Binding to a Tryptophan-Rich Face: A Nanobody Design Walkthrough

The residue to know at this site is a tryptophan in a loop, which the binder touches from several directions. It belongs to a polyketide cyclase / dehydrase and lipid transport protein from an unclassified Amycolatopsis, and the sequence used here may be just one domain of it. The binder is a nanobody. Both the structures and the binding outcomes below are computed estimates, and nothing has been measured.

Target sequence: MLAEAAGVVPRPPDEVFERLRGWLTAGGHPMRMDVDADRGFVAVQGGWWYRGEYRVTADPAGSRVEHRVVNAAEWGRWGVPLANRFFLGYREKVAAGFAGLLRELGGPE
Starting nanobody: QVQLVESGGGLVQAGGSLRLSCAASGRTSSINLLGWFRQAPGKEREFVAAILVSDDSTYYADSVKGRFTISRDNAKNTVYLQMNSLKPEDTAVYYCAALAPVEVRGILIGDDYWGQGTQVTVSS

Folding the sequences together gives this model.
């Protein structure tokens, strides 16, 4: 696991999930999308290593949204020294971007 | 929006040398890493070598350490793989790769670009 973040959005889970799916499809950067709506799960996967996973569940204050970035490479795995250098600061940037996404998911339509 | 073009492949006798080149064009300013991968028939594509754009640090697969050298032009858009002491097991299609972070609607994702591949054949 390369990065993770979580937060609460003050909207119902089904609404947050559909907004999240809309956000992930609207960007103009096509990636494979895996959806399990019954579990509030959606993932986007690039052609090699990137996999971004999201899970939306109920929370007393609305919805809990969890995000994970994992290395999904089935081939060409990175050596540890290269991975450490390439991903330096990556977790902080993912957390910052995710906080922005949560504000959008909780904002007006 | 990044295009990669490899050259320099060919047929060489064991113990010989080849130099591969990869020219990158398009939106190259966001590239963080340039590298080489290879794929032999019936095998998975495997990592060979990489160079980080930020400080030119280099990384190699154990199978090529001491024989292969990755470098890049100071113009920063061309990467090279000098392959020395070649062995028949180095026979493969060699792919140039470029990795760039892409921010999509505030979310940082990784993007990858690949060349068409260049064949290297090492005869015994």
């Amino acid at each position: 696991m390369l990065a993770e973040a979580a937060g609460v959005v003050p909207r119902p889970p089904d609404e947050v999930f559909e907004r999240l799916r809309g956000w992930l499809t609207a960007g103009g950067h096509p990636m494979r999308m895996d959806v399990d709506a019954d579990r509030g799960f959606v993932a986007v996967q690039g052609g090699w290593w990137y996999r971004g996973e999201y899970r939306v569940t109920a929370d007393p204050a609305g919805s809990r949204v969890e995000h994970r970035v994992v290395n999904a490479a089935e081939w060409g795995r990175w050596g540890v020294p290269l991975a450490n250098r390439f991903f330096l600061g990556y977790r902080e940037k993912v957390a910052a971007g995710f906080a922005g996404l949560l504000r959008e998911l909780g904002g007006p339509e | 929006q990044v295009q990669l073009v490899e050259s320099g492949g060919g047929l060489v006798q064991a113990g010989g040398s080849l130099r591969l080149s990869c020219a990158a064009s398009g939106r190259t300013s966001s590239i963080n890493l340039l590298g080489w991968f290879r794929q032999a028939p019936g095998k998975e594509r495997e990592f060979v070598a990489a160079i980080l754009v930020s400080d030119d640090s280099t990384y190699y697969a154990d199978s090529v350490k001491g024989r292969f050298t990755i470098s890049r032009d100071n113009a920063k858009n061309t990467v090279y793989l000098q392959m020395n002491s070649l062995k028949p097991e180095d026979t493969a299609v060699y792919y140039c790769a470029a990795l760039a972070p892409v921010e999509v609607r505030g979310i940082l994702i990784g993007d990858d670009y690949w060349g068409q591949g260049t064949q290297v054949t090492v005869s015994s």

Numbering simply counts along each chain, so it will not match standard antibody schemes. The key tryptophan is W48 of the target. Its neighbors at the site include W49, W75 and W78, a helix carrying L82, R85, F86 and Y90, and a second patch around W23, G27 and H29. In the starting model, the binder's F37, L99, D112 and W114 all rest against W48. Its CDR2 covers L82 and R85, with D55 forming a salt bridge to R85, and the long CDR3 reaches across to W23 and H29.

Each trial below changes one or two binder residues in the best design so far. Try guessing each outcome from the substitution alone.

1. The sequence containing L99F and G106L, both in CDR3, is predicted to bind the target with unchanged tightness, so neither is carried forward. L99 rests on the target's W48, W78 and F86; F99 keeps W48 and F86 but trades W78 for W49. G106 hardly meets the target, while L106 reaches W23 and G100. One greasy side chain replaces another at 99, which may be why little changes overall.

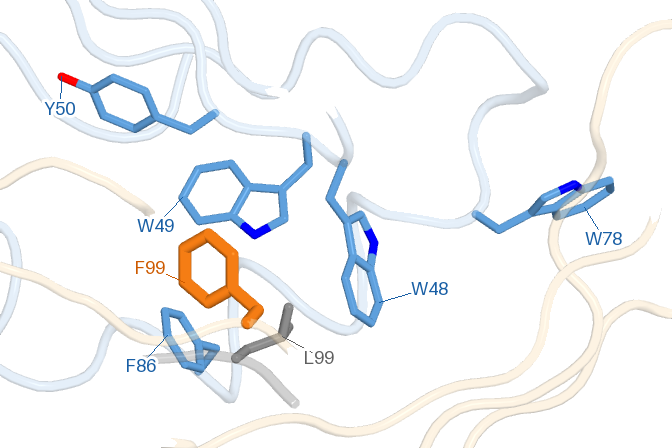
L99F in CDR3, with the old side chain in gray, the new one in orange and target residues W48, W49, Y50, W78 and F86 in blue. Only one of the repeated predictions is pictured each time, with dashes for its possible hydrogen bonds; only those that persist from model to model count as bonds in the text.

2. Relative to the best design so far, R105I is predicted to weaken the association with the target, and it is dropped. R105, in CDR3, lies against the target's W23, A26 and G27, and its side chain hydrogen-bonds to the backbone of W23. The model gives no reliable placement for I105. Isoleucine's side chain cannot form hydrogen bonds, so losing that bond is a likely part of the cost.

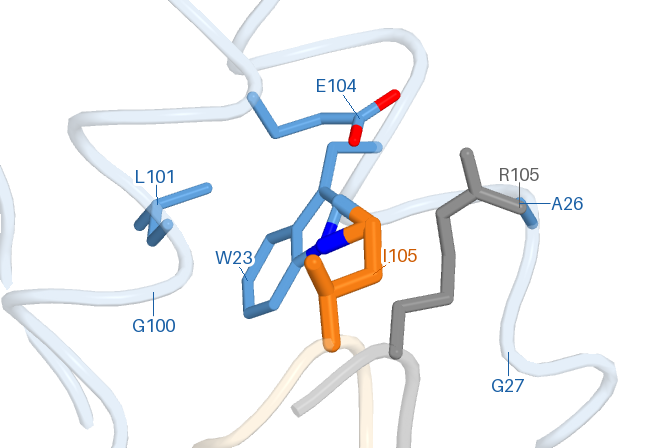
R105I in CDR3, near target residues W23, A26, G27, G100, L101 and E104.

3. Comment attached to Y59V with G110L: the pair seems to hurt binding, by prediction, and the best design so far stands. Y59, in CDR2, covers the target's P81, L82 and R85. G110, in CDR3, only grazes W49, Y50 and Y90. Neither new side chain is placed reliably. Valine is smaller than tyrosine and may cover less, but the two substitutions cannot be told apart here.

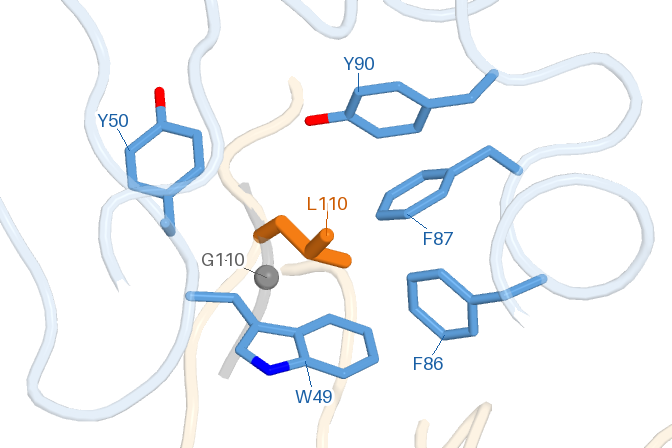
G110L in CDR3, near target residues W49, Y50, F86, F87 and Y90.

4. Scored D112L. Verdict: a predicted loss, and the aspartate stays. D112, late in CDR3, sits against the target's W48, while L112 has no dependable position in the model. That one contact does not explain the result, since leucine might be expected to suit a tryptophan. The loss of aspartate's negative charge may matter.

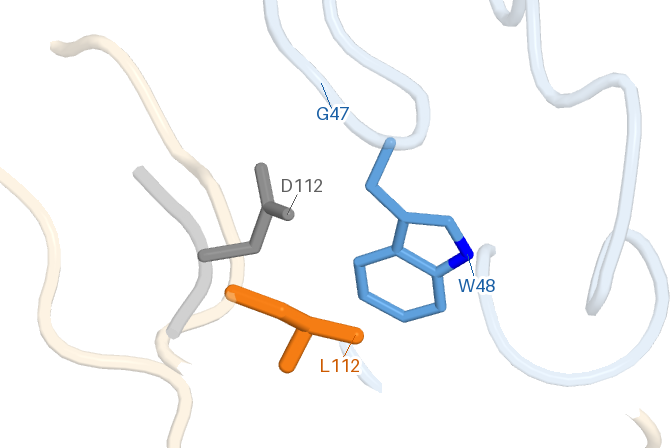
D112L in CDR3, beside target residues G47 and W48.

5. The sequence containing L108R and D111E is predicted to bind the target more loosely, so both CDR3 substitutions are discarded. L108 rests on the target's Y90 and K93, and its backbone hydrogen-bonds to Y90. D111 hydrogen-bonds to H29. Neither replacement is confidently placed. R108 would bring a positive charge toward K93, which is also positive, and that may contribute; the share owed to D111E is unknown.

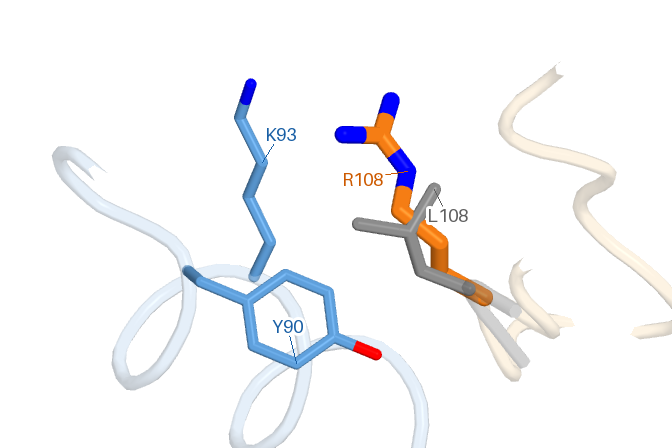
L108R in CDR3, near target residues Y90 and K93.

6. Relative to the best design so far, P101F together with I109Y is predicted to strengthen the association with the target by a large margin, and both are carried forward. P101, in CDR3, has no lasting contact with the target, whereas F101 lies against W49, F86, F87 and Y90. At 109, tyrosine keeps the isoleucine's contacts with M31 and Y50 and exchanges H29 for V44. D112 also gains a side-chain hydrogen bond to the backbone of W48, while R105 loses its own to W23. The new aromatic ring among aromatic target residues is a plausible driver, though the pair was tested only together.

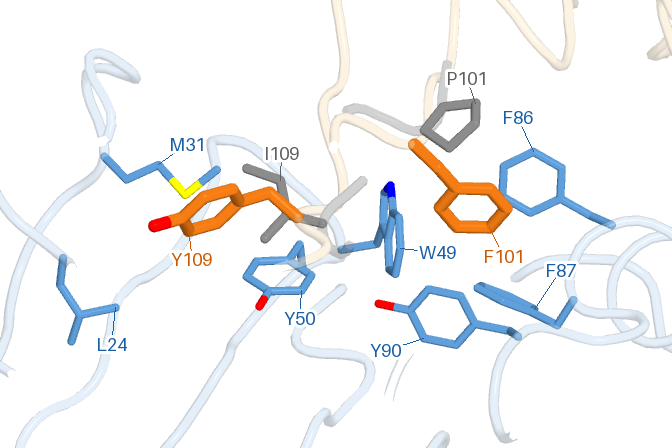
P101F and I109Y in CDR3, near target residues L24, M31, W49, Y50, F86, F87 and Y90.

7. Comment attached to V104F: it seems not to matter for binding, by prediction, and valine is kept. V104, in CDR3, touches the target's G27. F104 touches G27 as well as W23 and A26. The larger ring covers more of the target, yet no predicted benefit follows, and the contacts do not say why.

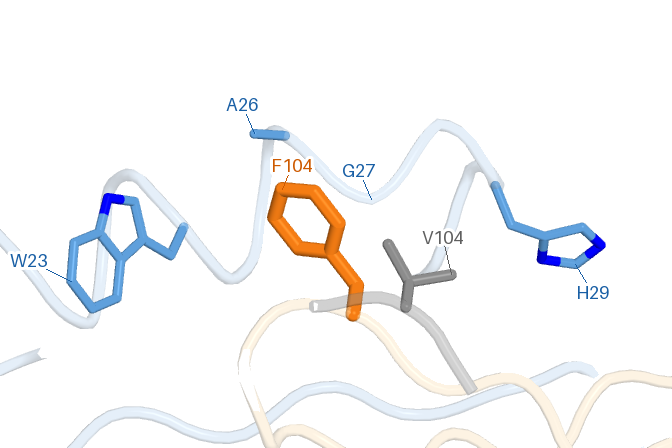
V104F in CDR3, near target residues W23, A26, G27 and H29.

8. Scored G110D. Verdict: a large predicted loss, and glycine remains. G110 only skims the target's M31, W49 and Y50, and D110 is not placed with confidence. Glycine has no side chain, so this spot in CDR3 may lack room for one. That reading would also fit the G110L pair in trial 3.

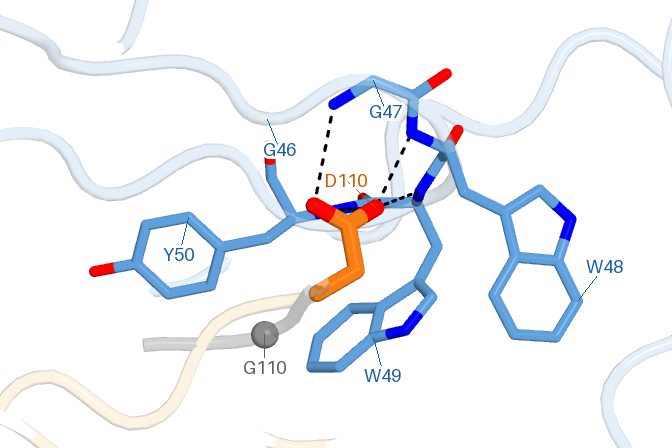
G110D in CDR3, near target residues G46, G47, W48, W49 and Y50.

9. The sequence containing S54R is predicted to bind the target more tightly, and it becomes the best design so far. S54, in CDR2, hydrogen-bonds to the target's R85. The side chain of R54 hydrogen-bonds to the backbone of R85 instead, though this leaves two positive charges close together. Elsewhere, V104 regains H29 and R105 regains A26. Like charges normally repel, so the contacts do not clearly explain the gain.

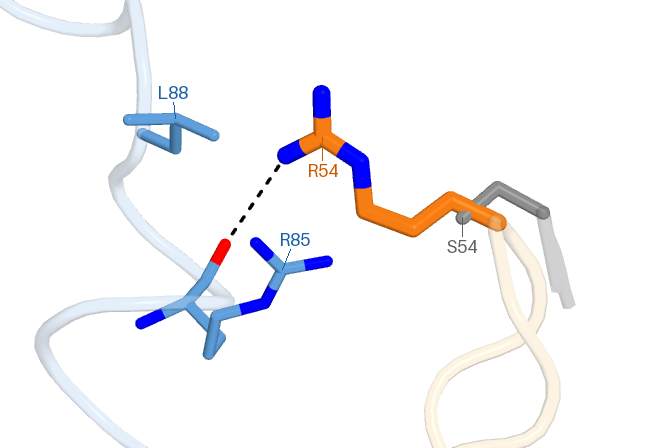
S54R in CDR2, near target residues R85 and L88.

10. Relative to the best design so far, S29F is predicted to strengthen the association with the target, and it is carried forward. Position 29 is in CDR1, and neither the serine nor the phenylalanine makes a lasting contact with the target. The one change listed at the interface is distant: L108 now also rests on V94. The contacts leave this gain unexplained.

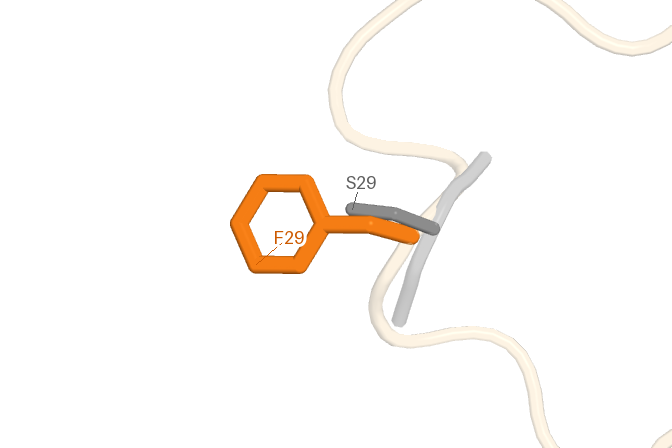
S29F in CDR1, with no target residue close enough to be drawn.

11. Comment attached to R105Y: it seems to hurt binding badly, by prediction, so arginine stays. In this version of the design, R105 touches the target's W23 and A26, and it is its backbone that hydrogen-bonds to W23. Y105 still covers W23 and A26 and adds G27, but the hydrogen bond is gone. As with R105I, a positive charge is lost too, and either loss could contribute.

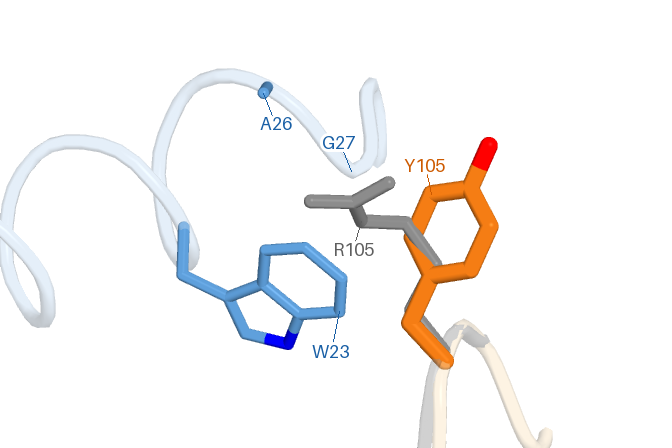
R105Y in CDR3, near target residues W23, A26 and G27.

12. Scored L99G. Verdict: a large predicted loss, and leucine is retained. L99 fills the space against the target's W48, W78 and F86; G99 has only a faint brush with W48. Nearby, F37 shifts from W48 to W78, E44 leaves W75, and R45 loses its backbone hydrogen bond with G76. With no side chain, glycine probably leaves a gap where the greasy leucine was.

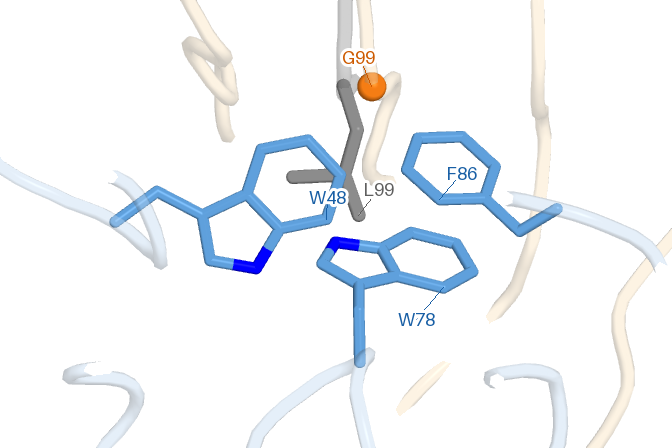
L99G in CDR3, near target residues W48, W78 and F86.

13. The sequence containing L99T is predicted to bind the target more loosely, and the best design so far is unchanged. T99 keeps W48 and F86 and gains a hydrogen bond to W49, but gives up W78, which the framework residue F47 also releases. Threonine is smaller and more polar than leucine, so it probably suits this greasy pocket less well, even with the extra bond.

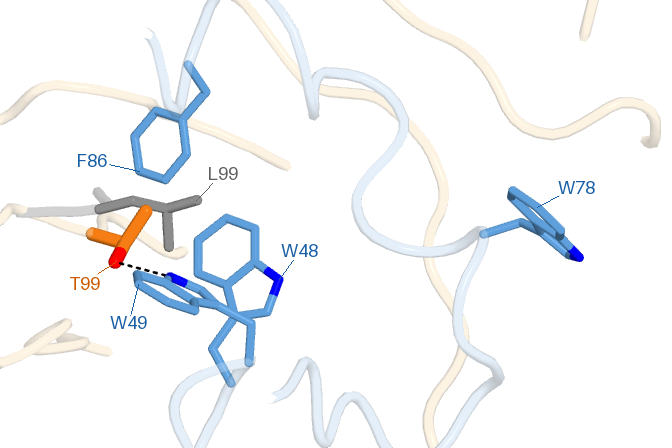
L99T in CDR3, near target residues W48, W49, W78 and F86.

14. Relative to the best design so far, F101L with V104R is predicted to weaken the association with the target severely, and neither is kept. L101 holds on to the target's W49, F86 and Y90 but drops F87. V104 rests on G27 and H29, which R104 merely grazes. Contacts from L33 to W78, E44 to W75 and V102 to H29 disappear as well. Leucine lacks phenylalanine's aromatic ring, which may matter, but the two substitutions cannot be separated.

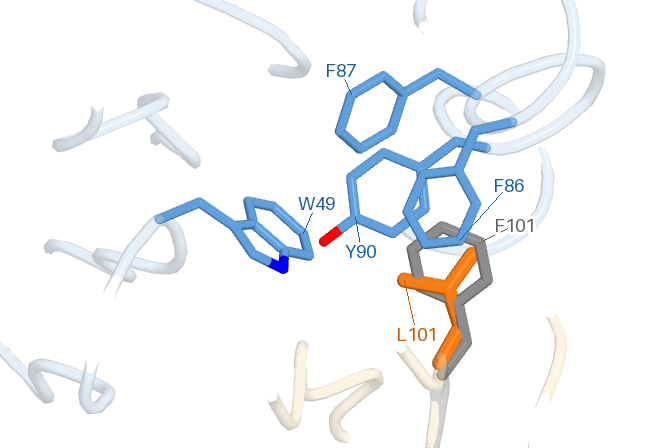
F101L in CDR3, near target residues W49, F86, F87 and Y90.

15. Comment attached to F101I with Y109I: the pair seems to hurt binding a great deal, by prediction, and is rejected. I101 loses the target's F87, while I109 keeps all three of the tyrosine's partners, H29, M31 and Y50. L108 no longer rests on Y90, and V102 leaves H29. Both substitutions remove an aromatic ring from a largely aromatic setting, a possible reason for the drop.

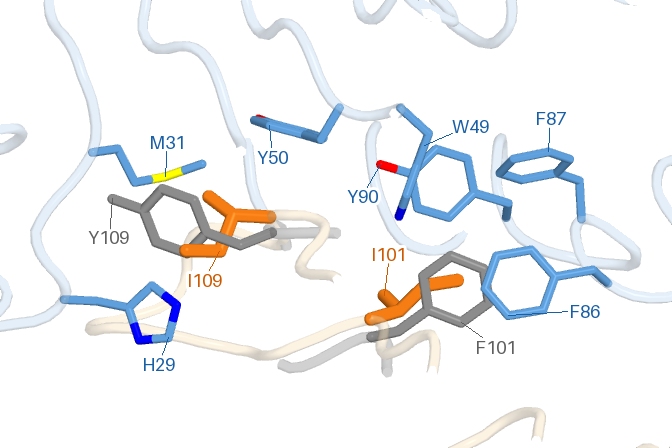
F101I and Y109I in CDR3, near target residues H29, M31, W49, Y50, F86, F87 and Y90.

16. Scored F101M with Y109F. Verdict: a predicted loss, so F101 and Y109 stay. M101 keeps the target's F86, F87 and Y90 but releases W49. F109 retains H29, M31 and Y50, and I107 gains W23. Methionine is greasy but not aromatic, which may count against it; the missing tyrosine hydroxyl at 109 could also play a part.

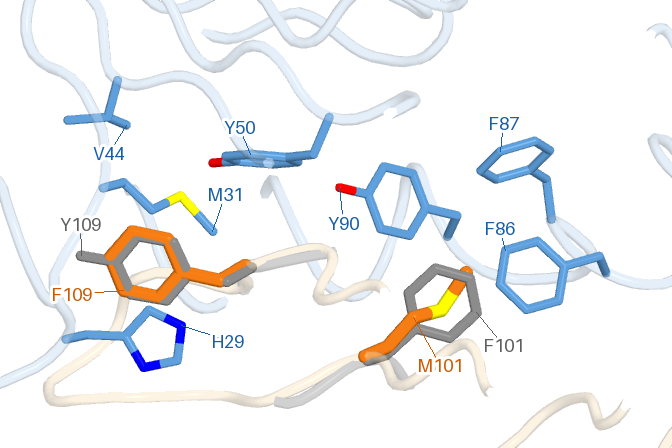
F101M and Y109F in CDR3, near target residues H29, M31, V44, Y50, F86, F87 and Y90.

17. The sequence containing V102I and V104F is predicted to bind the target much more loosely, and both are dropped. V102 touches the target's H29, but I102 has no lasting contact. F104 again spreads over W23, A26 and G27. R105 gains a salt bridge with E104, while N32 loses F86, L33 loses W78 and F37 loses G76. V104F alone looked neutral in trial 7, which casts suspicion on V102I, but the surrounding design has changed since then.

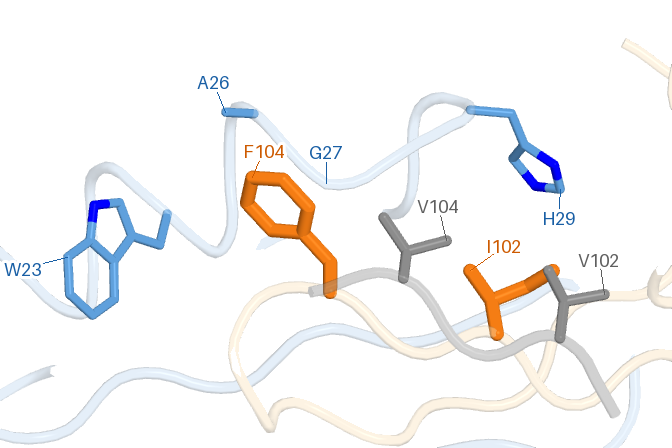
V102I and V104F in CDR3, near target residues W23, A26, G27 and H29.

The overall best is the design from trial 10, which carries P101F, I109Y, S54R and S29F. It is predicted to bind far better than the starting nanobody.

Final nanobody: QVQLVESGGGLVQAGGSLRLSCAASGRTFSINLLGWFRQAPGKEREFVAAILVRDDSTYYADSVKGRFTISRDNAKNTVYLQMNSLKPEDTAVYYCAALAFVEVRGILYGDDYWGQGTQVTVSS

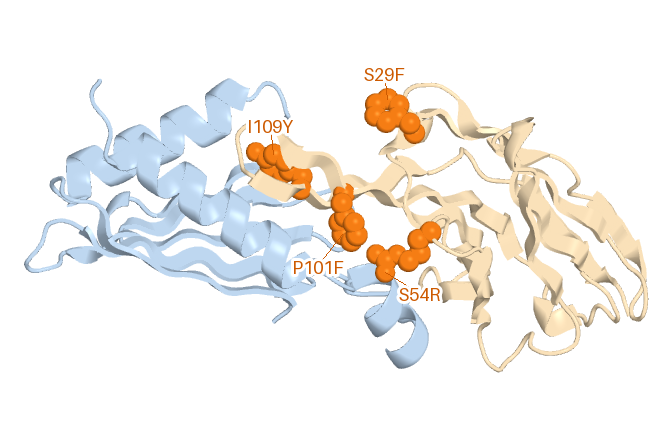
The whole final complex, with the target in pale blue, the binder in pale orange and the side chains that differ from the start as orange spheres.

What this target wants from a binder

The predictions favor a CDR3 that meets the target's aromatic surface with greasy and aromatic side chains. Position 99, against W48, W78 and F86, favors a sizeable greasy residue: leucine holds up, phenylalanine looks equivalent in a paired trial, and threonine and glycine do worse. Position 101, facing W49, F86, F87 and Y90, appears to favor phenylalanine over leucine, isoleucine or methionine. Tyrosine looks like the best choice at 109, beside M31 and Y50. Evidence at both 101 and 109 comes only from paired substitutions.

Polar residues matter at particular points. Arginine is favored at 105, near W23, and aspartate at 112, near W48. Arginine at 54 and phenylalanine at 29 are also favored, for reasons the contacts leave open. D55, paired with R85, was never varied.

The predictions advise against adding a side chain at 110, most clearly an aspartate. They also give reason for caution about a positive charge at 108 near K93, and about changes at 59, 102 and 111, though each of those was tried only alongside another substitution. At 104, extra bulk brings no predicted gain. The broader lesson is that more contact does not guarantee a better prediction: what matters is which side chain makes it, and what its neighbors lose.